# Nanobody design against a HIRAN protein from Prolixibacteraceae

Target HIRAN protein: MNRFDFIKRIFLSGAAALVAKHAGAGVPERTTEIYLNSPYIAGFKYYNGSELEKHLKKNDELTLQRQPENPHDYFAVEVFRKNQKLGYLPRTDNKIVARMMDQGVKVKARIRSIDPEAQPFKRVKIRVYSEIKTGKM

Starting nanobody (numbered sequentially, not by an antibody scheme): EVQLVESGGGLVQAGGSLGLSCSASGLTSSIISMGWYRQAPGKQREFVARILGDGSTGYADTVKGRFTISRDNAKNTVYLQMNSLKPEDTAVYYCSSYVITGERYWGQGTLVTVSS

Computed backbone of the complex, before any changes:
């Protein structure tokens, strides 16, 4: 049975859309989270942290932005909640992430925990991860 | 559809000044930063300047003190004032916008030529 006869038969039987969609469409896109690290946000007290702290919660999505022009750290990666800067990935944990982002890899972050009683450099812990689409191997 | 439209490029003598502008339209996500990059012939595109949503700015070392980035939120427009221009500033200048989804958008570019 060639591919054309198979598609035609399935179209008539009510399973055609599923099999044809399975070959190219109708399969839900799924992602797998690849864990990278879980640093604390560096520089939290010097940016919008004190005003925004009341609004931060576990699992808040964060956006990372590369800052290769940073005069003190070529591997600098900035951390944002919405459009407000919270600080940086720490220098001790940013090089691999920065290199991945420079190569076009989408790297994401979210808040893992918040301890309002901790010093600012240990107040907000985040999870840094990448996503890959598992249905497109 | 996201569109970034640059204007203000042209020919200027060394030591002169030139102002660029960039208008953004069609953005559906909140903007993290807008900025300028440039590409000289035979070179890689390089960062020039950026401005964040809170108004804070960043500059490449090669342009600090000579270039000033600013924005007009009411017009959704970013500007680059370029003073004390040098021949090595000759490049195509690209406007860029980076949004909360992690996507970066580019304009088509405007040519700046600095003659000696």
């Amino acid at each position: 049975m060639n591919r054309f006869d198979f598609i035609k038969r399935i179209f008539l039987s009510g399973a055609a859309a599923l099999v044809a969609k399975h070959a190219g469409a109708g399969v839900p896109e799924r992602t797998t989270e690849i864990y990278l690290n879980s640093p604390y946000i560096a520089g939290f007290k010097y940016y919008n942290g004190s005003e925004l702290e009341k609004h931060l919660k576990k699992n808040d999505e964060l956006t990372l932005q590369r800052q290769p022009e940073n005069p003190h750290d070529y591997f600098a990666v900035e951390v944002f909640r919405k459009n407000q800067k919270l600080g940086y990935l720490p220098r001790t944990d940013n090089k691999i992430v920065a290199r991945m982002m420079d190569q076009g890899v989408k790297v994401k972050a979210r808040i893992r925990s918040i301890d309002p009683e901790a010093q600012p450099f240990k107040r907000v812990k985040i999870r840094v991860y990448s996503e890959i689409k598992t249905g497109k191997m | 559809e996201v569109q970034l439209v640059e204007s203000g490029g042209g020919l200027v003598q060394a030591g002169g000044s030139l102002g660029l502008s960039c208008s953004a339209s069609g953005l559906t996500s909140s903007i993290i930063s807008m900025g300028w990059y440039r590409q000289a012939p035979g070179k890689q595109r390089e960062f020039v300047a950026r401005i964040l949503g809170d108004g804070s700015t960043g500059y490449a070392d090669t342009v600090k003190g000579r270039f000033t980035i600013s924005r007009d939120n009411a017009k959704n427009t970013v500007y680059l004032q370029m003073n004390s221009l040098k021949p090595e500033d000759t490049a195509v200048y690209y406007c860029s916008s980076y949004v909360i989804t992690g996507e970066r958008y580019w304009g088509q570019g405007t040519l700046v030529t600095v003659s000696s």

All structures and effects on binding described here were predicted by a computational model, and none was measured.

## Round 1: R104Y

The replacement R104Y, in the binder's CDR3, scored above the starting design. Arg104 had only grazed the target's Gln65, a strand residue, whereas Tyr104 formed a hydrogen bond with it. A stiff ring may present a bonding partner to this amide more reliably than a flexible arginine does. Elsewhere, the binder's Arg50 traded its contact with target Gln67 for a hydrogen bond to Gln65, and its Tyr98 came to rest against target Thr63. This variant became the current lead.

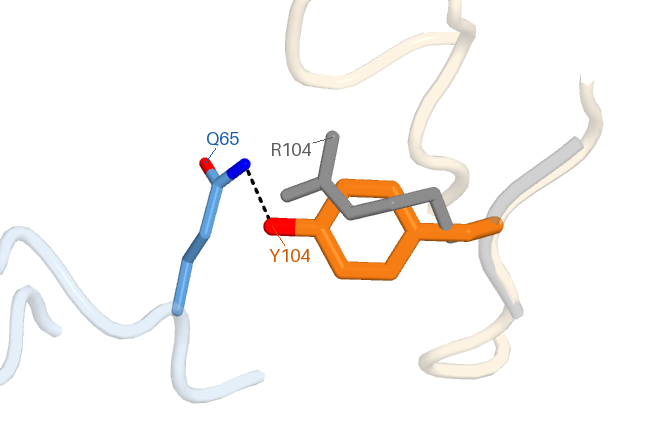
R104Y beside target Gln65, with the old side chain in gray, the new one in orange and the target in blue. Each close-up shows one of several predicted models, with close polar atoms joined by dashes; some don't hold up in repeat predictions, and the text doesn't count them.

## Round 2: Y98F

With Y98F, also in CDR3, the design scored level with the current lead. Tyr98 had lain against the target's Thr63, Leu64 and Gln65 and hydrogen-bonded to the Leu64 backbone. Phenylalanine, which lacks the hydroxyl, lost both interactions with Leu64 but still covered Thr63 and Gln65. The ring therefore appeared to matter more than the hydrogen bond. The replacement was not adopted.

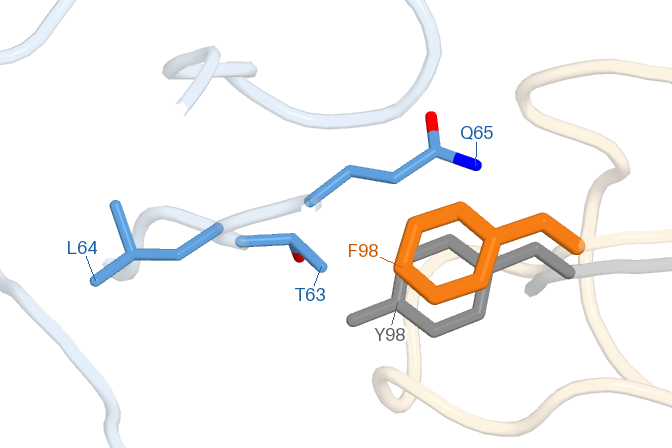
Y98F with target Thr63, Leu64 and Gln65.

## Round 3: S33N

S33N, in CDR1, was strongly disfavored by the calculation. The binder's Ser33 had hydrogen-bonded to target Gln65, but the Asn33 variant could not be placed reliably on the target, so its contacts were unknown. Asparagine can also form hydrogen bonds, though its greater length may have been hard to accommodate in this setting. The current lead was kept.

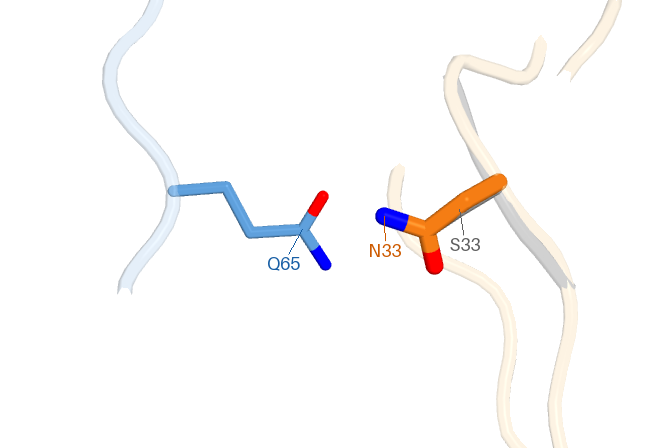
S33N near target Gln65, with the variant laid onto the earlier design's pose.

## Round 4: I32F and Y104S

Together, I32F in CDR1 and Y104S in CDR3 were expected to reduce affinity sharply. In the current lead, Ile32 sat against the target's Thr63 and Phe80, and Tyr104 bonded to Gln65. The variant yielded no dependable binding geometry. Phenylalanine may have been too bulky for the first site, or serine too short to reach across the second, but the two effects could not be separated. Neither replacement was retained.

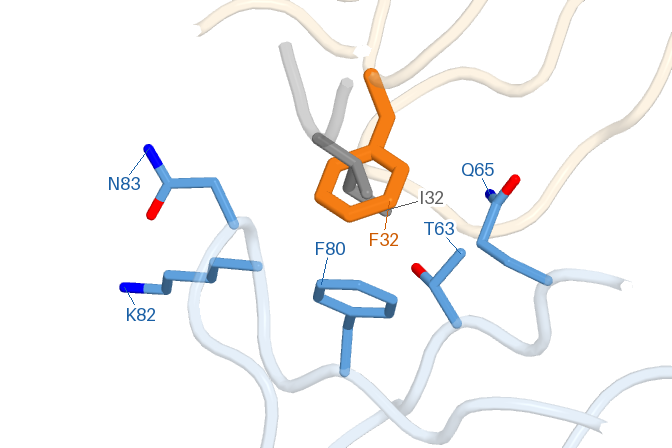
I32F with target Thr63, Gln65, Phe80, Lys82 and Asn83.

## Round 5: S33N and G53S

The pairing of S33N with G53S, in CDR2, was favored by the calculation. Asn33 kept the hydrogen bond that serine had made to target Gln65. Gly53 had made no lasting contact, while Ser53 touched and hydrogen-bonded to Asn83 in a target loop. The gain came despite losses: binder Arg50 gave up its bond to Gln65 and its salt bridge with Glu69, and binder Ile100 left Asn83.

Because S33N alone had fared so poorly on the same lead, the turnaround could be traced to G53S, whose small hydroxyl plausibly supplied an extra anchor. Whether Asn33 itself contributed remained open. Both replacements entered the current lead.

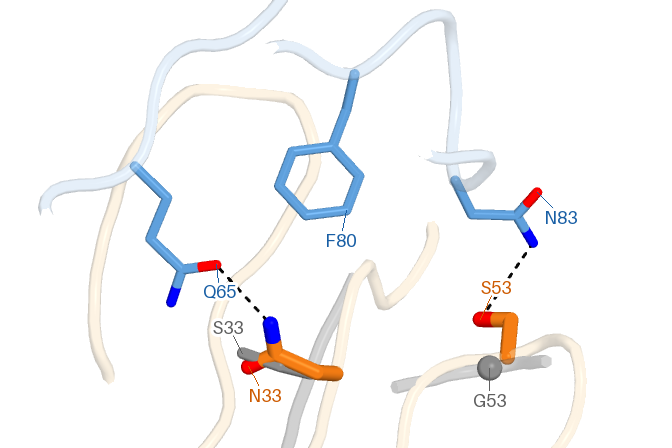
S33N and G53S with target Gln65, Phe80 and Asn83.

## Round 6: Y98F and I100Q

Combining Y98F with I100Q in CDR3 was expected to enhance affinity. As before, Phe98 gave up target Leu64 and stayed on Thr63 and Gln65. Gln100 reproduced the contacts of Ile100, a backbone hydrogen bond to target Thr63 and close contact with Lys82. In addition, binder Ile32 reached Asn83, and binder Arg50 recovered its bond to Gln65.

A polar glutamine may suit the surroundings of a lysine better than isoleucine does, although the unchanged contacts at position 100 did not explain the gain. Y98F had been neutral only in an earlier background, so neither replacement could take sole credit. Both were carried forward.

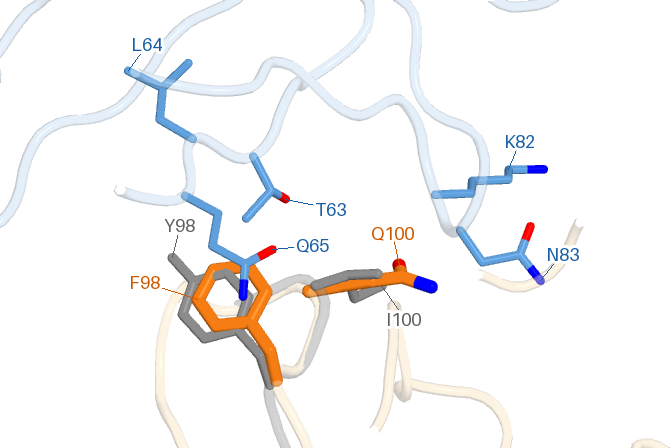
Y98F and I100Q with target Thr63, Leu64, Gln65, Lys82 and Asn83.

## Round 7: F98N

F98N scored far below the current lead. Phe98 had covered the target's Thr63 and Gln65, and with asparagine in its place the model settled on no trustworthy complex. Since both tyrosine and phenylalanine had been accepted here, the likely requirement was a broad aromatic face against the strand, which a small amide cannot provide. Phe98 stayed.

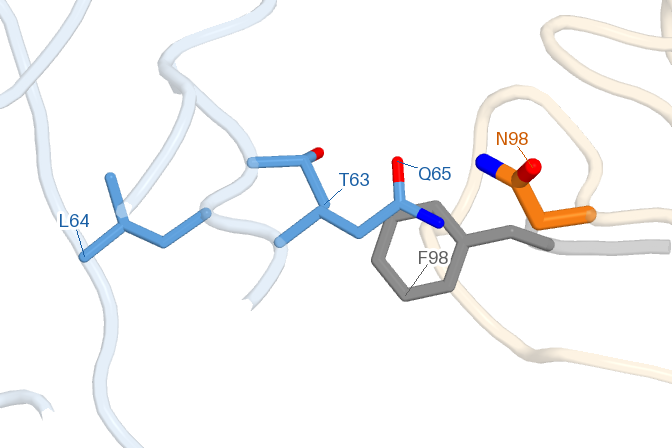
F98N near target Thr63, Leu64 and Gln65, with the variant laid onto the earlier design's pose.

## Round 8: N33H and G102H

The calculation heavily disfavored N33H in CDR1 combined with G102H in CDR3. The binder adopted a different pose, in which His33 still hydrogen-bonded to target Gln65. Gly102 had only brushed the target's Thr63 and Lys106, whereas His102 lay against Thr63 and bonded to Thr63, Asn83 and the Lys82 backbone. These new contacts did not account for the drop. One or both rings may have been too large for the original arrangement, and bonds gained in another pose need not make up for losing it. The pair was discarded.

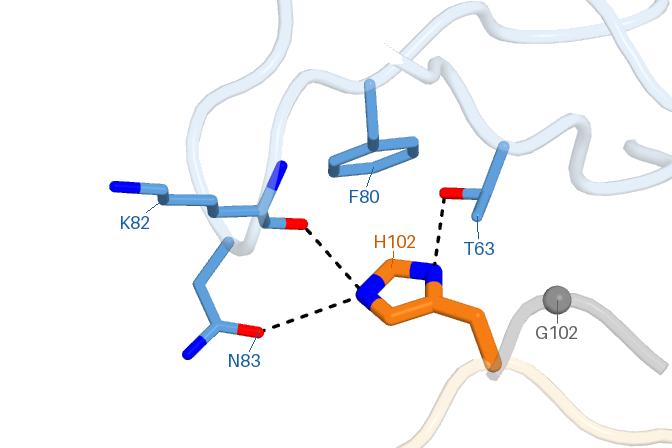
G102H with target Thr63, Phe80, Lys82 and Asn83, with the old binder laid onto the new pose.

## Round 9: T101E and G102K

The adjacent CDR3 replacements T101E and G102K were expected to reduce affinity greatly. Thr101 had made a backbone hydrogen bond to target Lys106. In the variant, which bound in another orientation, Glu101 leaned on Lys82 instead, and Lys102 had no persistent partner. Losing glycine's flexibility may have reshaped the loop, and a positive charge could be unwelcome near the target's lysines, but neither replacement was tested alone. The current lead was unchanged.

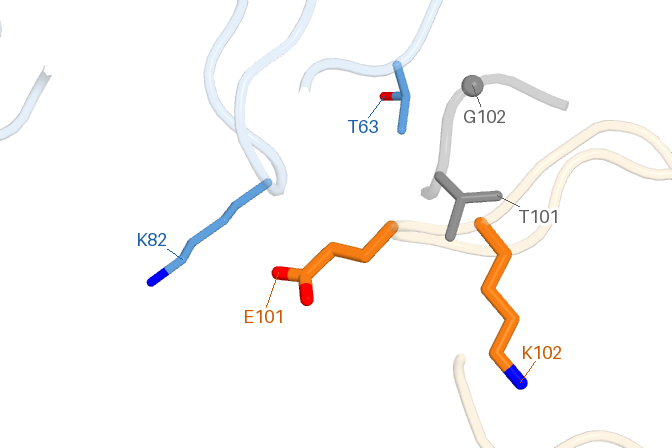
T101E and G102K with target Thr63 and Lys82, with the old binder laid onto the new pose.

## Round 10: R50Y and Q100I

A variant carrying R50Y in CDR2 and the reversion Q100I scored far below the current lead. Arg50 had bonded to target Gln65 and formed a salt bridge with Glu78, despite lying near the like-charged Lys85. Gln100 had contacted the target's Thr63 and Lys82. No reliable placement emerged for the variant. Isoleucine had served at position 100 in earlier leads, so loss of the salt bridge was the likelier cause, though this was not isolated. Both replacements were dropped.

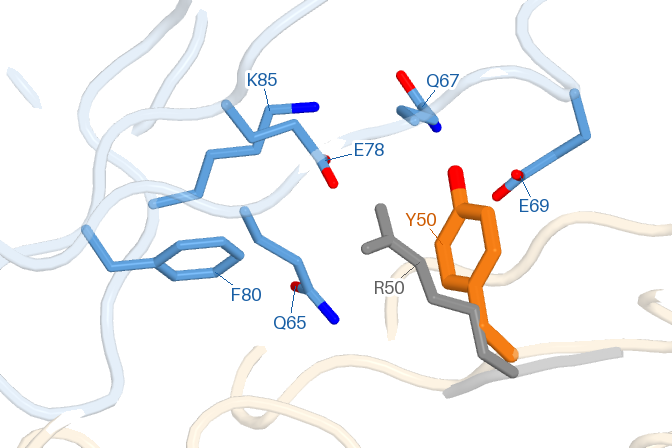
R50Y near target Gln65, Gln67, Glu69, Glu78, Phe80 and Lys85, with the variant laid onto the earlier design's pose.

## Round 11: I32H

On its own, I32H in CDR1 was strongly disfavored. Ile32 had fitted against the target's Thr63, Phe80 and Asn83, while His32 only skimmed Gln65, Phe80 and Asn83. The pose shifted, so that binder Leu52 left Phe80 and binder Arg50 lost its bond to Gln65. New contacts from framework residues Tyr37, Arg45 and Phe47 to target Asp102, Gln103 and Pro68, respectively, did not compensate. The surface around Phe80 seemed to suit a branched, nonpolar side chain better than a flat, polar ring. Ile32 was retained.

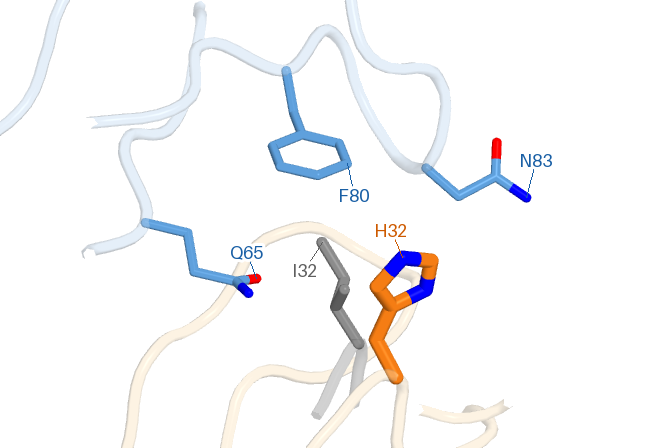
I32H with target Gln65, Phe80 and Asn83, with the old binder laid onto the new pose.

## Round 12: R50A and Y104V

R50A together with Y104V was expected to reduce affinity by a wide margin. Both original side chains had hydrogen-bonded to target Gln65, and Arg50 had also paired with Glu78. The side chains of alanine and valine can make none of these interactions, which may be why the model found no convincing way to seat the variant. The share due to each was unknown, and the current lead stood.

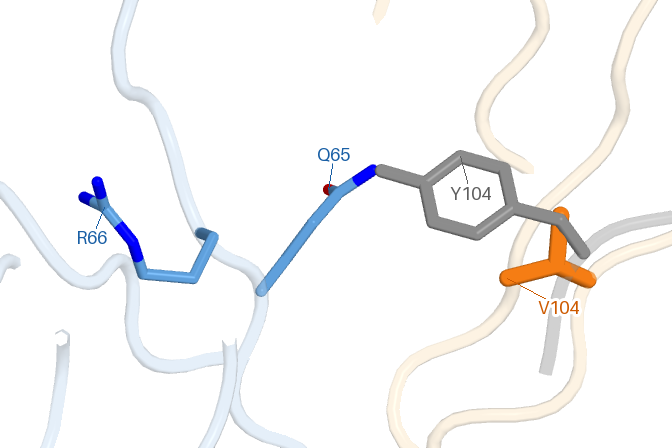
Y104V near target Gln65 and Arg66, with the variant laid onto the earlier design's pose.

## Round 13: S53G

The reversion S53G scored far below the current lead. Ser53 had rested against target Asn83 and hydrogen-bonded to its backbone. Gly53 held no stable contact, and the binder took up a different pose. This agreed with rounds 3 and 5 and suggested that the serine helped fix the binder's orientation, at least when Asn33 was present. Ser53 was kept.

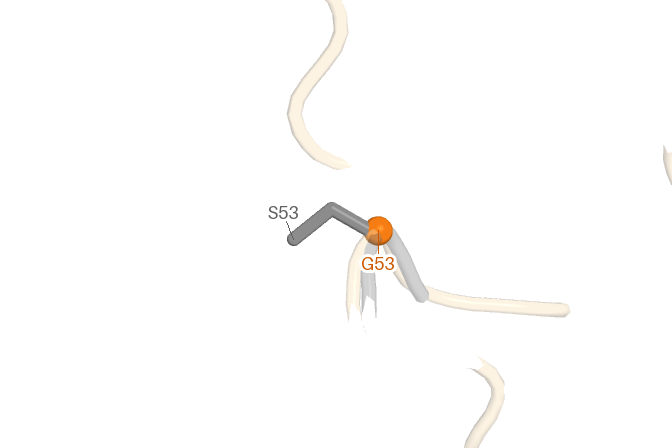
S53G, with the old binder laid onto the new pose and no target residue near enough to be drawn.

## Round 14: F98R and Q100E

The CDR3 pair F98R and Q100E was sharply disfavored by the calculation. Phe98 had covered the target's Thr63 and Gln65, and Gln100 had engaged Thr63 and Lys82, but the variant's position on the target was too uncertain to read. Glutamate might have been thought to complement Lys82, yet any such benefit did not rescue the pair. Loss of the ring at position 98 would fit round 7, although Glu100 could also have contributed. Neither was adopted.

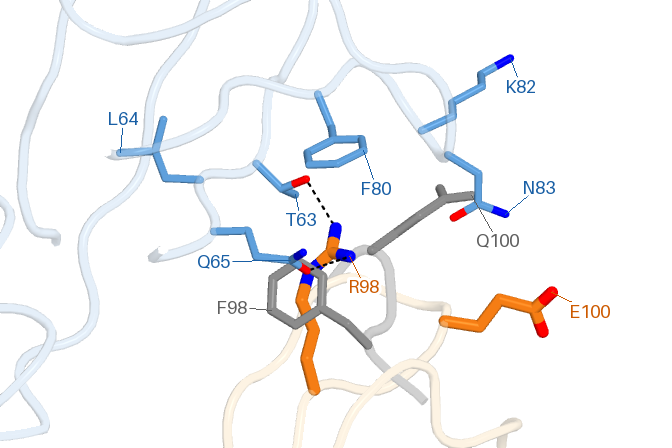
F98R and Q100E with target Thr63, Leu64, Gln65, Phe80, Lys82 and Asn83.

## Round 15: Y104K

Y104K in CDR3 was expected to reduce affinity substantially. The hydrogen bond from Tyr104 to target Gln65 gave way to a glancing contact from lysine, much like that of the original arginine. Binder Ile32 also lost touch with target Asn83, and a hydrogen bond gained between binder Ser53 and Asn83 did not offset the losses. Long, flexible, positive side chains appeared to engage Gln65 poorly from this position. Tyr104 remained.

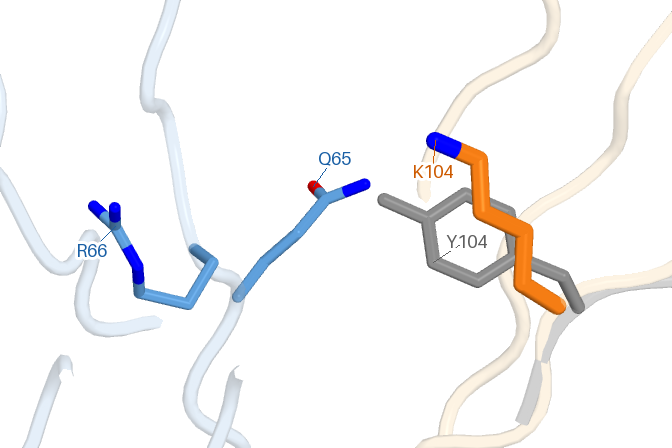
Y104K with target Gln65 and Arg66.

## What the predictions favor against this target

The best design was the lead from round 6, carrying S33N, G53S, Y98F, I100Q and R104Y. It scored far above the starting nanobody, and its interface was modelled with confidence.

Final nanobody: EVQLVESGGGLVQAGGSLGLSCSASGLTSSIINMGWYRQAPGKQREFVARILSDGSTGYADTVKGRFTISRDNAKNTVYLQMNSLKPEDTAVYYCSSFVQTGEYYWGQGTLVTVSS

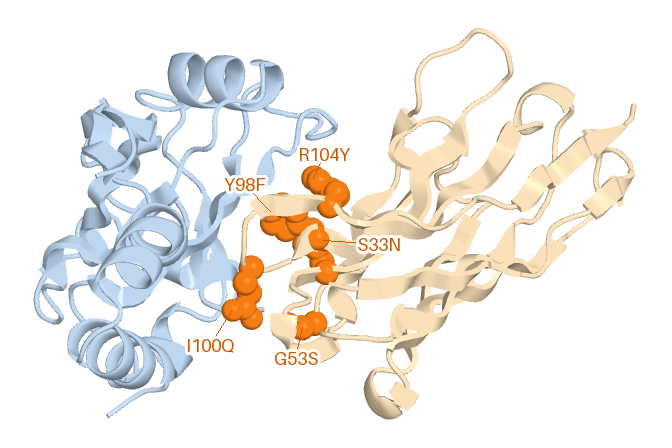
The whole final complex, with the target in pale blue, the binder in pale orange and the side chains that differ from the start as orange spheres.

The predictions favored surrounding the target's Gln65 with hydrogen-bonding partners, here the binder's Asn33, Arg50 and Tyr104, and laying an aromatic ring from position 98 across target Thr63 and Gln65. Target Phe80 was met by the nonpolar Ile32 and Leu52, and target Glu78 by the positive charge of Arg50. At the target's Lys82–Asn83 loop, the preferred binder had a small hydroxyl at position 53 and glutamine at position 100. Backbone bonds from Gln100 to target Thr63 and from Thr101 to target Lys106 held CDR3 in place.

The clearest changes to avoid, each disfavored on its own, were histidine at binder position 32, asparagine at 98, lysine at 104, and Asn33 without Ser53. Removing Arg50 or enlarging Gly102 also went with large predicted losses, though only in paired replacements. Overall, the calculation favored modest additions that preserved the pose over new contacts made by moving the binder.